# Side-chain changes in a nanobody against a putative PIN-family toxin

Target, a putative bacterial toxin-antitoxin system toxin of the PIN family (possibly a single domain): MKIVLDSNIIIAAFSTRGMCSAVFELSVEKYEVLISTQILGEVTKNLEKKFKMPDRNIRQIVDYLKEFCILSEYTRIPESVSRDKDDDGIISLAYHNAAKFIVTGDKDLLMIKKYKAVQIVTPREFWETAKKDKSL

Starting binder, a 120-residue nanobody: EVQLVESGGGLVQAGGSLRLSCAASGFTVFMNPMTWYRQAPGKEREWVAAIQFLSDPKYADSVKGRFTISRDNSKNTVYLQMNSLKPEDTAVYYCNVDYPEPDGGSVDYWGQGTQVTVSS

This is the structural model for those sequences.
């Protein structure tokens, strides 16, 4: 199963210990996590500027993401479905590559709920869905 | 499900070397602090070495310069390379993770342990 983690989910996963880190770890273990150069750029920028993370540490994170996620390209969708152009890029990545979920905390994305077969969910909703998928 | 499986223990003469492995599942060794402990007969479990997220490894004074902790993300495995072994290193070696649960708690997970015996 293919999924997209929004840049802020990835940033949170590597900056704090909590739901986002648990979701990220589950995702790379059990699913195909799609990333783009835009996502990598946003992660790098925020870790450097907002969290003042040393370049060596950011490089280790980026190398990990490139190894355990699938760097993918996409064609932009023809509709403008979000108020933010960057959010349309995330939807385009997911749709073009047949991802089932976009995991995000962004209210603008969450208000869309679904684009075609792509479902837009919170980290907690995704975690609960993944736990039910095991039914054990 | 979080699991830790140690291997690589055995009998070795003093001055010898062993490499212990801790294969992890249910979490990534990249993002989680991983610790080796040991317990000799009749003693309390003691901290040996730790590898943390993006930080340099740390070692107990008794093993500094002889032991090296490392990880291999592709195998999701942590290693303890033990050189210049002494009879005092004889113990059961355990790997451990303090894994945060999404509900806000944390749980210590332990492997079954692997016996290291260093003969004089």
């Amino acid at each position: 199963m293919k999924i997209v983690l929004d840049s802020n989910i990835i940033i949170a996963a590597f900056s704090t210990r909590g739901m986002c880190s648990a979701v990220f770890e589950l995702s790379v273990e059990k699913y195909e996590v799609l990333i783009s150069t835009q996502i990598l750029g946003e992660v790098t920028k925020n870790l450097e500027k907002k969290f003042k993370m040393p370049d060596r540490n950011i490089r280790q994170i980026v190398d990990y993401l490139k190894e355990f996620c699938i760097l993918s390209e996409y064609t932009r969708i023809p509709e403008s479905v979000s108020r933010d152009k960057d959010d349309d890029g995330i939807i385009s990545l997911a749709y073009h590559n047949a991802a089932k979920f976009i995991v995000t905390g962004d209210k603008d994305l969450l208000m869309i709920k679904k684009y075609k077969a792509v479902q837009i969910v919170t980290p907690r909703e995704f975690w609960e869905t993944a736990k039910k998928d095991k039914s054990l | 499900e979080v699991q830790l499986v140690e291997s690589g223990g055995g009998l070795v003469q003093a001055g010898g070397s062993l490499r212990l492995s801790c294969a992890a599942s249910g979490f990534t060794v990249f993002m989680n602090p991983m610790t080796w402990y040991r317990q000799a007969p009749g003693k309390e479990r003691e901290w040996v070495a730790a590898i943390q997220f993006l930080s340099d490894p740390k070692y107990a004074d008794s093993v500094k310069g002889r032991f090296t902790i490392s990880r291999d993300n592709s195998k999701n495995t942590v290693y303890l390379q033990m050189n210049s072994l002494k009879p005092e290193d004889t113990a059961v070696y355990y790997c451990n993770v303090d894994y945060p649960e999404p509900d806000g708690g944390s749980v210590d997970y332990w492997g079954q342990g692997t016996q290291v015996t260093v003969s004089s």

The site comprised a largely hydrophobic helical surface of the target (F14, F24, I61, Y64, F68), with polar E25, N57 and Q60 alongside, and a neighbouring region around R17, M19 and W127. The binder's CDR1 lay against F14, F24 and E25, its CDR2 against N57, Q60 and I61, and its CDR3 against R17, M19 and W127. All structures and binding effects described here were computed, and none was measured.

Residues are numbered sequentially along each chain, without an antibody numbering scheme. Every change was in the binder, and each variant was built on and compared with the incumbent, the best design up to that point.

1. T28->I/M31->L/F53->L altered CDR1 and CDR2 together. T28 had hydrogen-bonded to target E25, M31 had rested against target A13, F14, S21, F24 and E25, and F53 against target F14 and I61. The combination was predicted to impair binding. No reliable pose emerged, so the cost could not be traced to the lost threonine hydroxyl or to either reshaped hydrophobic side chain.

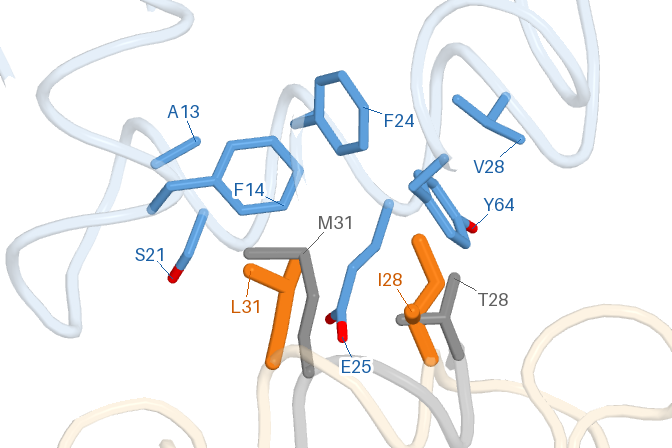
M31->L and T28->I near target F14, F24 and E25, with old side chains in gray, new ones in orange and target residues in blue. In every panel, a dashed line is a polar contact in that particular model; the text follows the consensus of the predictions, so the two can differ.

2. F53->V/L54->F/P102->A replaced the residues facing target F14 and I61 (F53), target N57, Q60 and I61 (L54), and target M19 and W127 (P102). The modelled interaction became much weaker, and the binder could not be placed with confidence. Redistributed bulk in CDR2 or the loss of a rigid proline in CDR3 may have contributed.

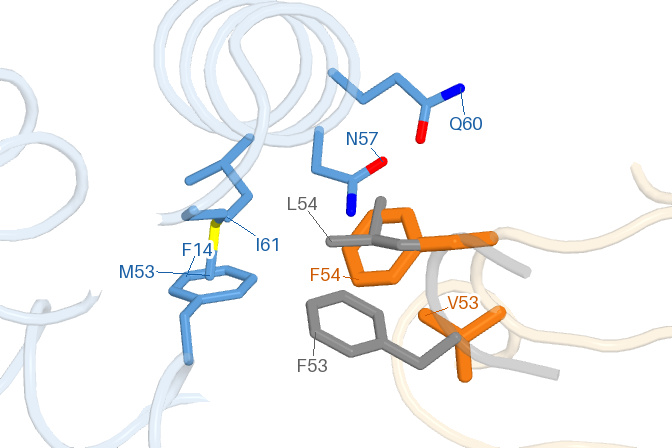
L54->F and F53->V beside target F14, N57, Q60 and I61.

3. L54->G removed the CDR2 side chain lying against target N57, Q60 and I61. This was predicted to be damaging, and the pose became uncertain. Glycine gives up packing surface and loosens the backbone, and in this sequence context nothing appeared to compensate.

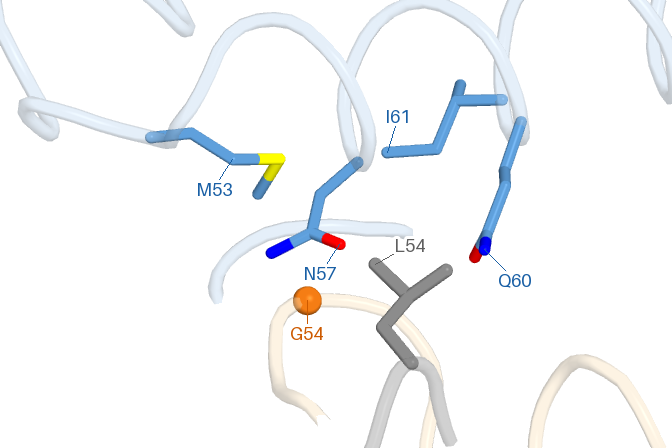
L54->G near target N57, Q60 and I61.

4. F30->M/M31->F/L54->M exchanged hydrophobic residues for others of different shape. F30 had contacted target F14, I61 and Y64, M31 the patch around target F24, and L54 the helix bearing target Q60. Binding was predicted to be severely impaired, with no dependable pose. Hydrophobic character alone apparently did not suffice, although the individual changes were not separated.

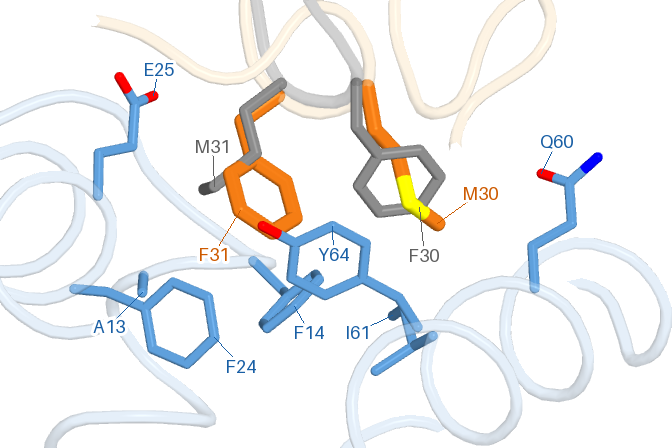
M31->F and F30->M among target F14, F24, I61 and Y64.

5. F30->I substituted a branched aliphatic side chain for the CDR1 ring that met target F14, I61 and Y64. The change was predicted to be highly damaging and left the binder without a well-defined placement. Isoleucine probably lacked the reach and flat face needed to lie among the target's aromatic rings.

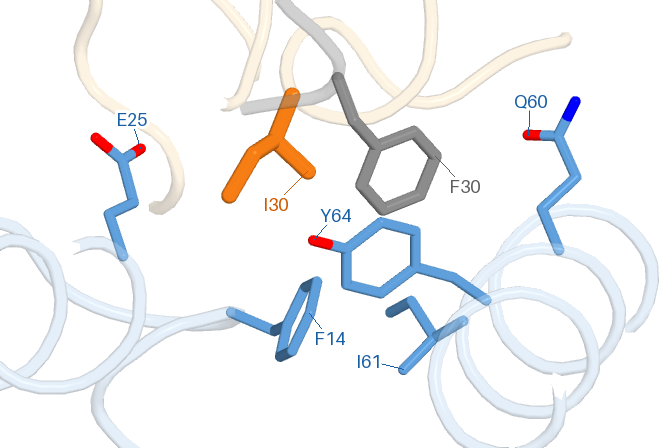
F30->I next to target F14, I61 and Y64.

6. P100->G removed a CDR3 proline that had leaned on target R17. The modelled interaction became much stronger, and this variant became the incumbent. G100 itself only grazed R17, but binder D98 gained a salt bridge to that arginine. Binder P102 also gained a backbone-to-backbone hydrogen bond with target M19 and packing against target A22. Glycine's flexibility probably let the loop settle where its neighbours could engage the target.

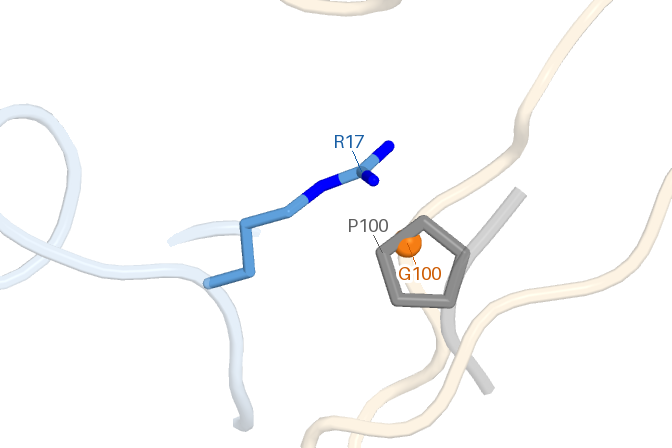
P100->G beside target R17.

7. F27->K put a positive charge in CDR1, where the phenylalanine had only brushed target E25 and E29. It was predicted to impair binding greatly. K27 made marginal contact with E29 and formed no salt bridge. The contacts did not explain so large an effect, but a phenylalanine here often supports the CDR1 fold, and that support may have been lost.

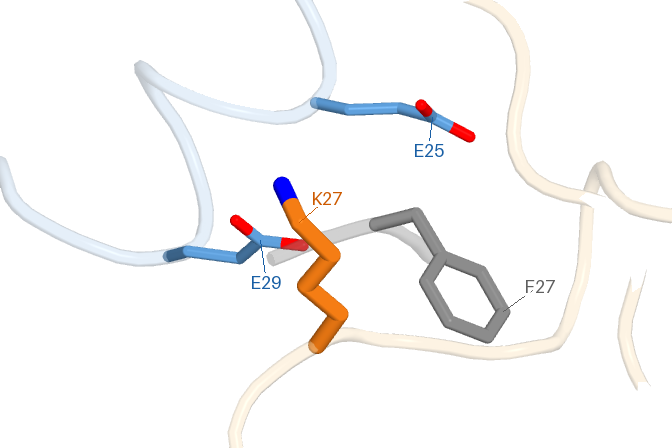
F27->K near target E25 and E29.

8. G26->R/P33->Y/Y99->F changed residues at the margin of the interface. The G26 backbone had hydrogen-bonded to target E29, P33 had lightly touched target R17, and Y99 had skimmed target R17, E25 and W127. The set was predicted to be very damaging, and no trustworthy pose was obtained. Replacing glycine and proline could have distorted CDR1, but no change was tested alone.

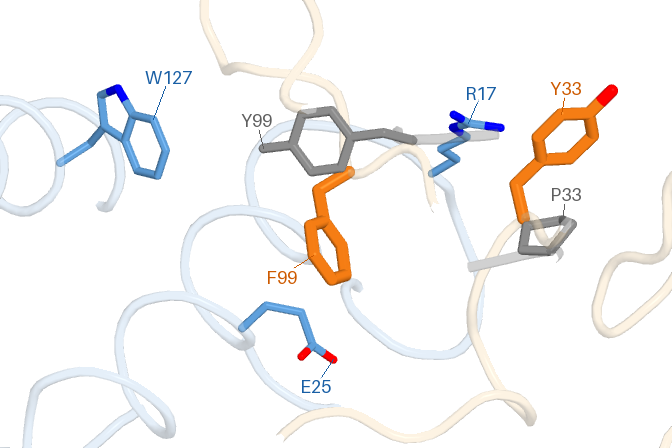
Y99->F and P33->Y around target R17, E25 and W127.

9. F53->V shortened the CDR2 side chain that covered target F14 and I61. The modelled interaction got weaker. V53 kept no persistent contact with the target, although binder F30 gained packing on target Q60 and the L54 backbone gained a hydrogen bond to target N57. With leucine still next to it, valine seemed unable to reach the surface the ring had occupied.

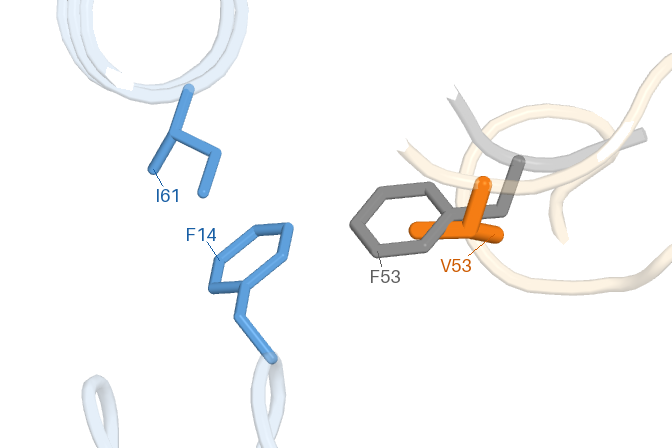
F53->V facing target F14 and I61.

10. T28->I/M31->L/F53->I revisited the residues contacting target E25 (T28), target F14, S21, F24 and E25 (M31), and target F14 and I61 (F53). It was predicted to impair binding. I28 kept the backbone hydrogen bond to E25 and reached target Y64, but could not replace the hydroxyl's bond. L31 lost S21, while I53 left F14 for target Q60 and a backbone hydrogen bond to target N57, retaining I61.

Elsewhere, binder F30 gained packing and binder R71 bonded to Q60, but binder N32 lost its bond to target R17 and L54 withdrew from N57 and Q60. The rearrangement apparently cost more than it returned.

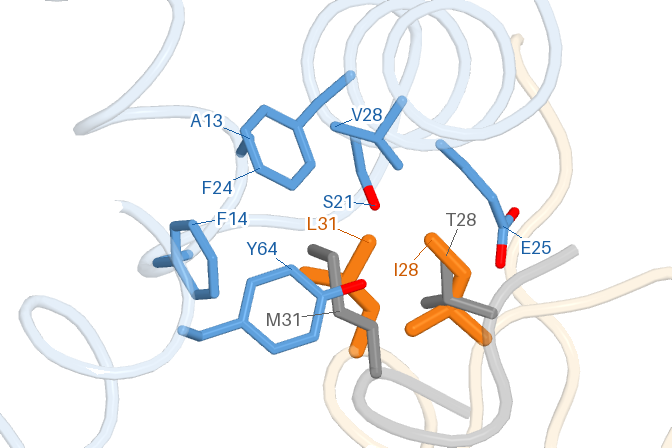
M31->L and T28->I near target S21, F24, E25 and Y64.

11. F53->L/L54->G/G100->V reduced the CDR2 residues lying along target F14, N57, Q60 and I61, and enlarged the glycine near target R17. The variant was predicted to be damaging. L53 contacted F14, Q60 and I61, G54 scarcely reached N57, and V100 pressed against R17. Binder F30 gained packing and binder D103 paired with target R124, while binder N32 lost its bond to R17. Valine may have restricted CDR3 again, though its effect was not isolated.

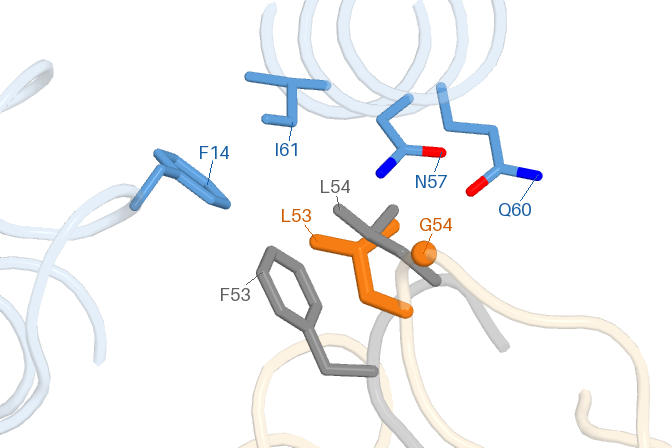
F53->L and L54->G against target F14, N57, Q60 and I61.

12. F30->W enlarged the ring that, in the incumbent, sat against target F14 and Y64. Predicted binding became far weaker, and the pose was no longer secure. Together with the isoleucine result, this suggested a space closely matched to phenylalanine, with little room for an indole.

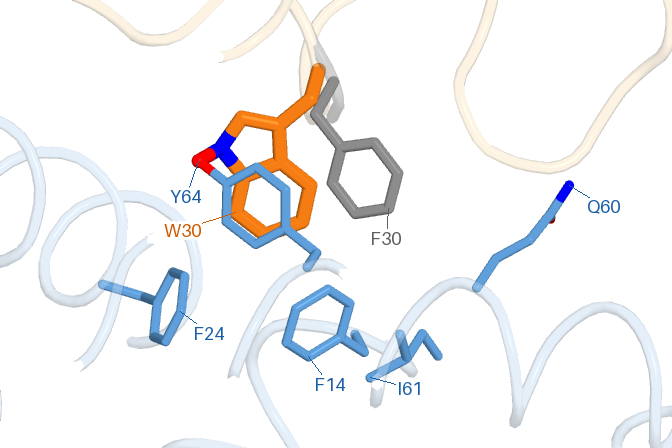
F30->W among target F14, F24, I61 and Y64.

13. S106->Y placed an aromatic ring in CDR3, where serine had made only glancing contact with target R17. The change was predicted to be strongly damaging. Y106 nevertheless packed against R17, and binder D103 gained a salt bridge to target R124. These added contacts did not account for the outcome, and the bulkier residue may have strained the loop.

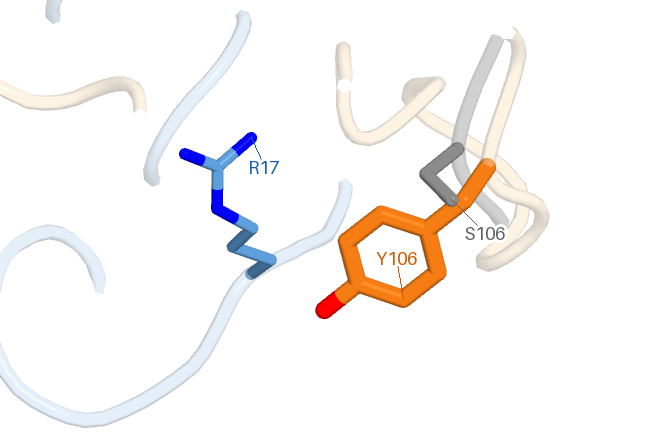
S106->Y beside target R17.

14. F30->D/L54->Y/P102->Y involved all three CDRs. F30 had met target F14 and Y64, L54 target N57, Q60 and I61, and P102 target M19, A22 and W127. The modelled interaction weakened sharply, and no convincing pose remained. A carboxylate against hydrophobic rings was a plausible cause, but either tyrosine could also have crowded the interface.

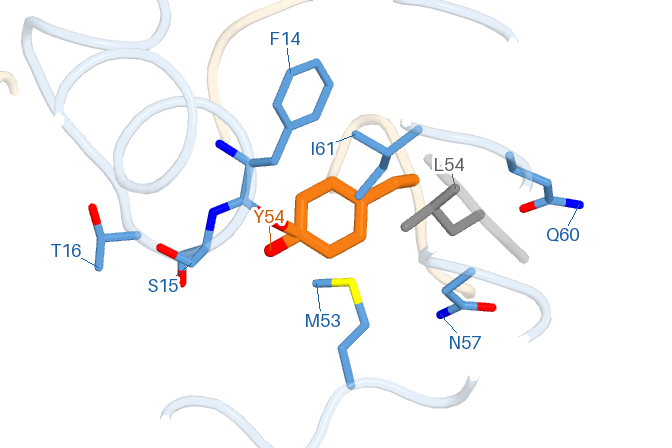
L54->Y near target F14, N57, Q60 and I61.

15. G100->D introduced a negative charge where glycine had hardly touched target R17. This was predicted to impair binding. D100 packed on R17 and formed a salt bridge with it, and binder D103 paired with target R124. However, the salt bridges from binder D98 to R17 and from binder D56 to target R56 disappeared, as did the backbone bond between binder P102 and target M19. The new aspartate seemed to compete with D98 and undo the loop arrangement that glycine had allowed.

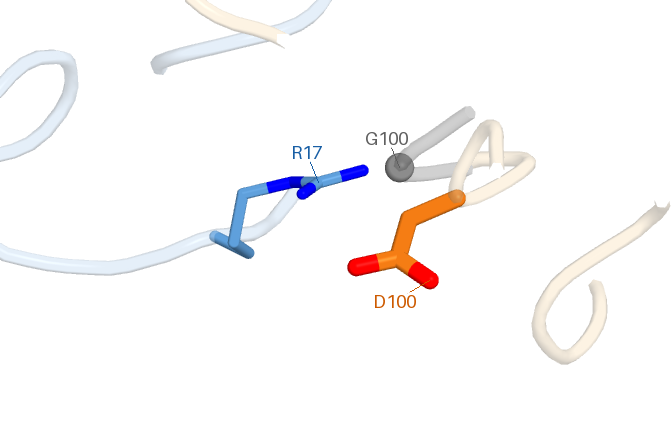
G100->D next to target R17.

16. T28->K/F30->I/N32->E altered CDR1, where T28 had hydrogen-bonded to target E25, N32 to target R17 and E25, and F30 had contacted target F14 and Y64. A large loss of binding was predicted, with no reliable placement. F30->I had already been very damaging alone in the starting design. E32 may also have been repelled by E25, but the effects of the charged residues were unresolved.

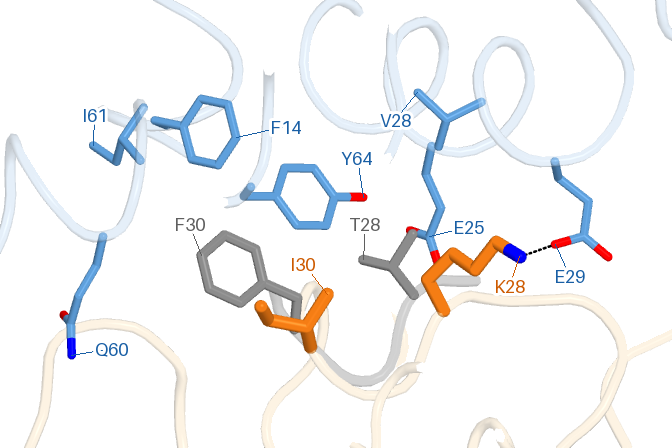
T28->K and F30->I near target F14, E25, E29 and Y64.

17. F53->V/L54->G/E101->L trimmed the CDR2 residues along target F14, N57, Q60 and I61, and removed a CDR3 charge that had just touched target G18. The combination was predicted to be advantageous and became the incumbent. V53 packed on F14 and I61, the G54 backbone hydrogen-bonded to N57, and L101 only brushed target R17 and G18. Binder F30 regained target I61, while binder N32 lost its bond to R17.

Each CDR2 change had been predicted to be damaging alone, although L54->G was tested before P100->G. Together they may have let the loop sit closer to the helix. E101->L was never tested separately, so its share remained unknown.

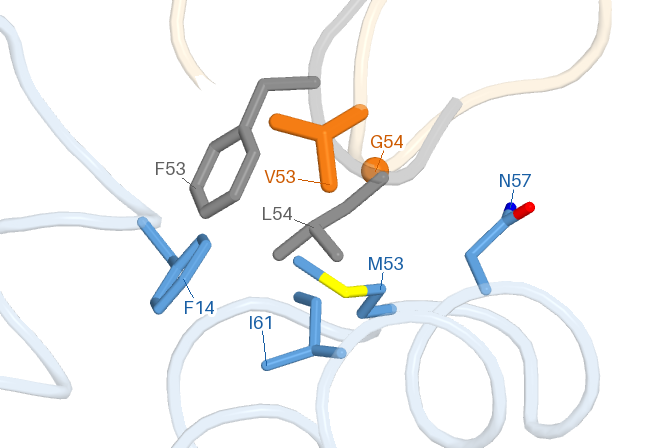
L54->G and F53->V near target F14, N57 and I61, with the previous binder superimposed on the new pose.

18. Q52->E added a charge at a CDR2 position with no stable target contact. It was predicted to be tolerated, leaving binding about the same, and the incumbent was retained. E52 likewise stayed clear of the target, which probably explained the neutral result. Binder D56 gained a hydrogen bond to target N57, and binder M31 lost its packing on target E25.

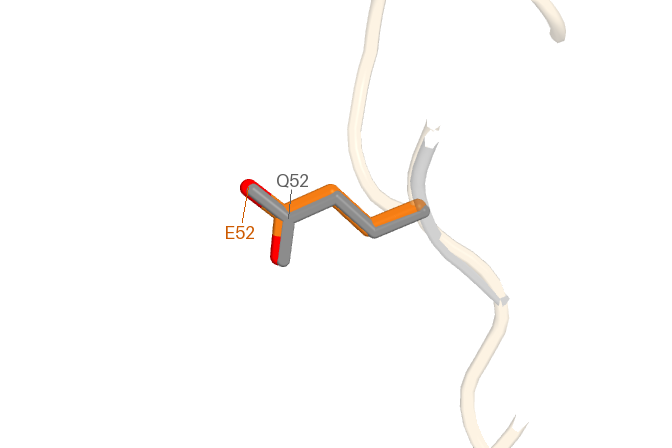
Q52->E, with no target residue close enough to be drawn.

The best design overall was variant 17, carrying F53->V/L54->G/P100->G/E101->L. It was predicted to bind far better than the starting nanobody, and its interface was modelled with confidence.

Final sequence: EVQLVESGGGLVQAGGSLRLSCAASGFTVFMNPMTWYRQAPGKEREWVAAIQVGSDPKYADSVKGRFTISRDNSKNTVYLQMNSLKPEDTAVYYCNVDYGLPDGGSVDYWGQGTQVTVSS

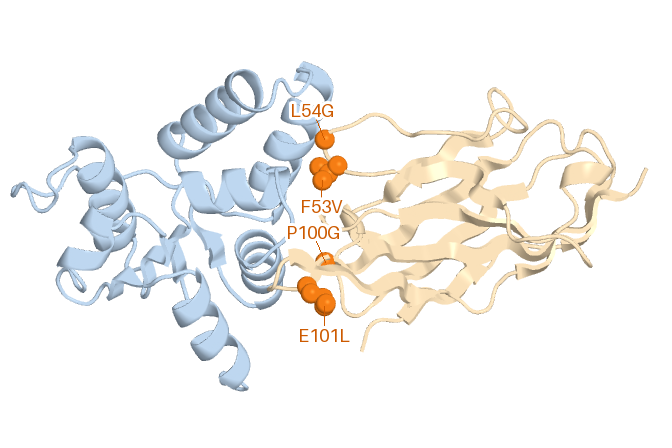
The final complex, with the target in pale blue, the binder in pale orange and side chains that differ from the start as orange spheres.

For this target, the predictions favored a closely fitted hydrophobic centre. Binder F30 lay against target F14, Q60, I61 and Y64, and neither isoleucine nor tryptophan could replace it. Binder M31 covered the patch around target F24, and T28 and N32 supplied hydrogen bonds to target E25, although these residues were only changed in combinations. Framework N73 rested on target Y64 and F68. In CDR2, compact V53 and G54 were favored when introduced together with L101, beside a salt bridge from binder D56 to target R56.

In CDR3, the predictions favored glycine at position 100, with binder D98 pairing with target R17 and binder P102 lying against target M19, A22 and W127. They argued against a competing acid at position 100, a bulky ring at 106, lysine in place of F27, and trimming position 53 or 54 alone. Extra contacts were not enough in themselves, and the largest predicted gain came from removing a side chain, which apparently let its neighbours fit better.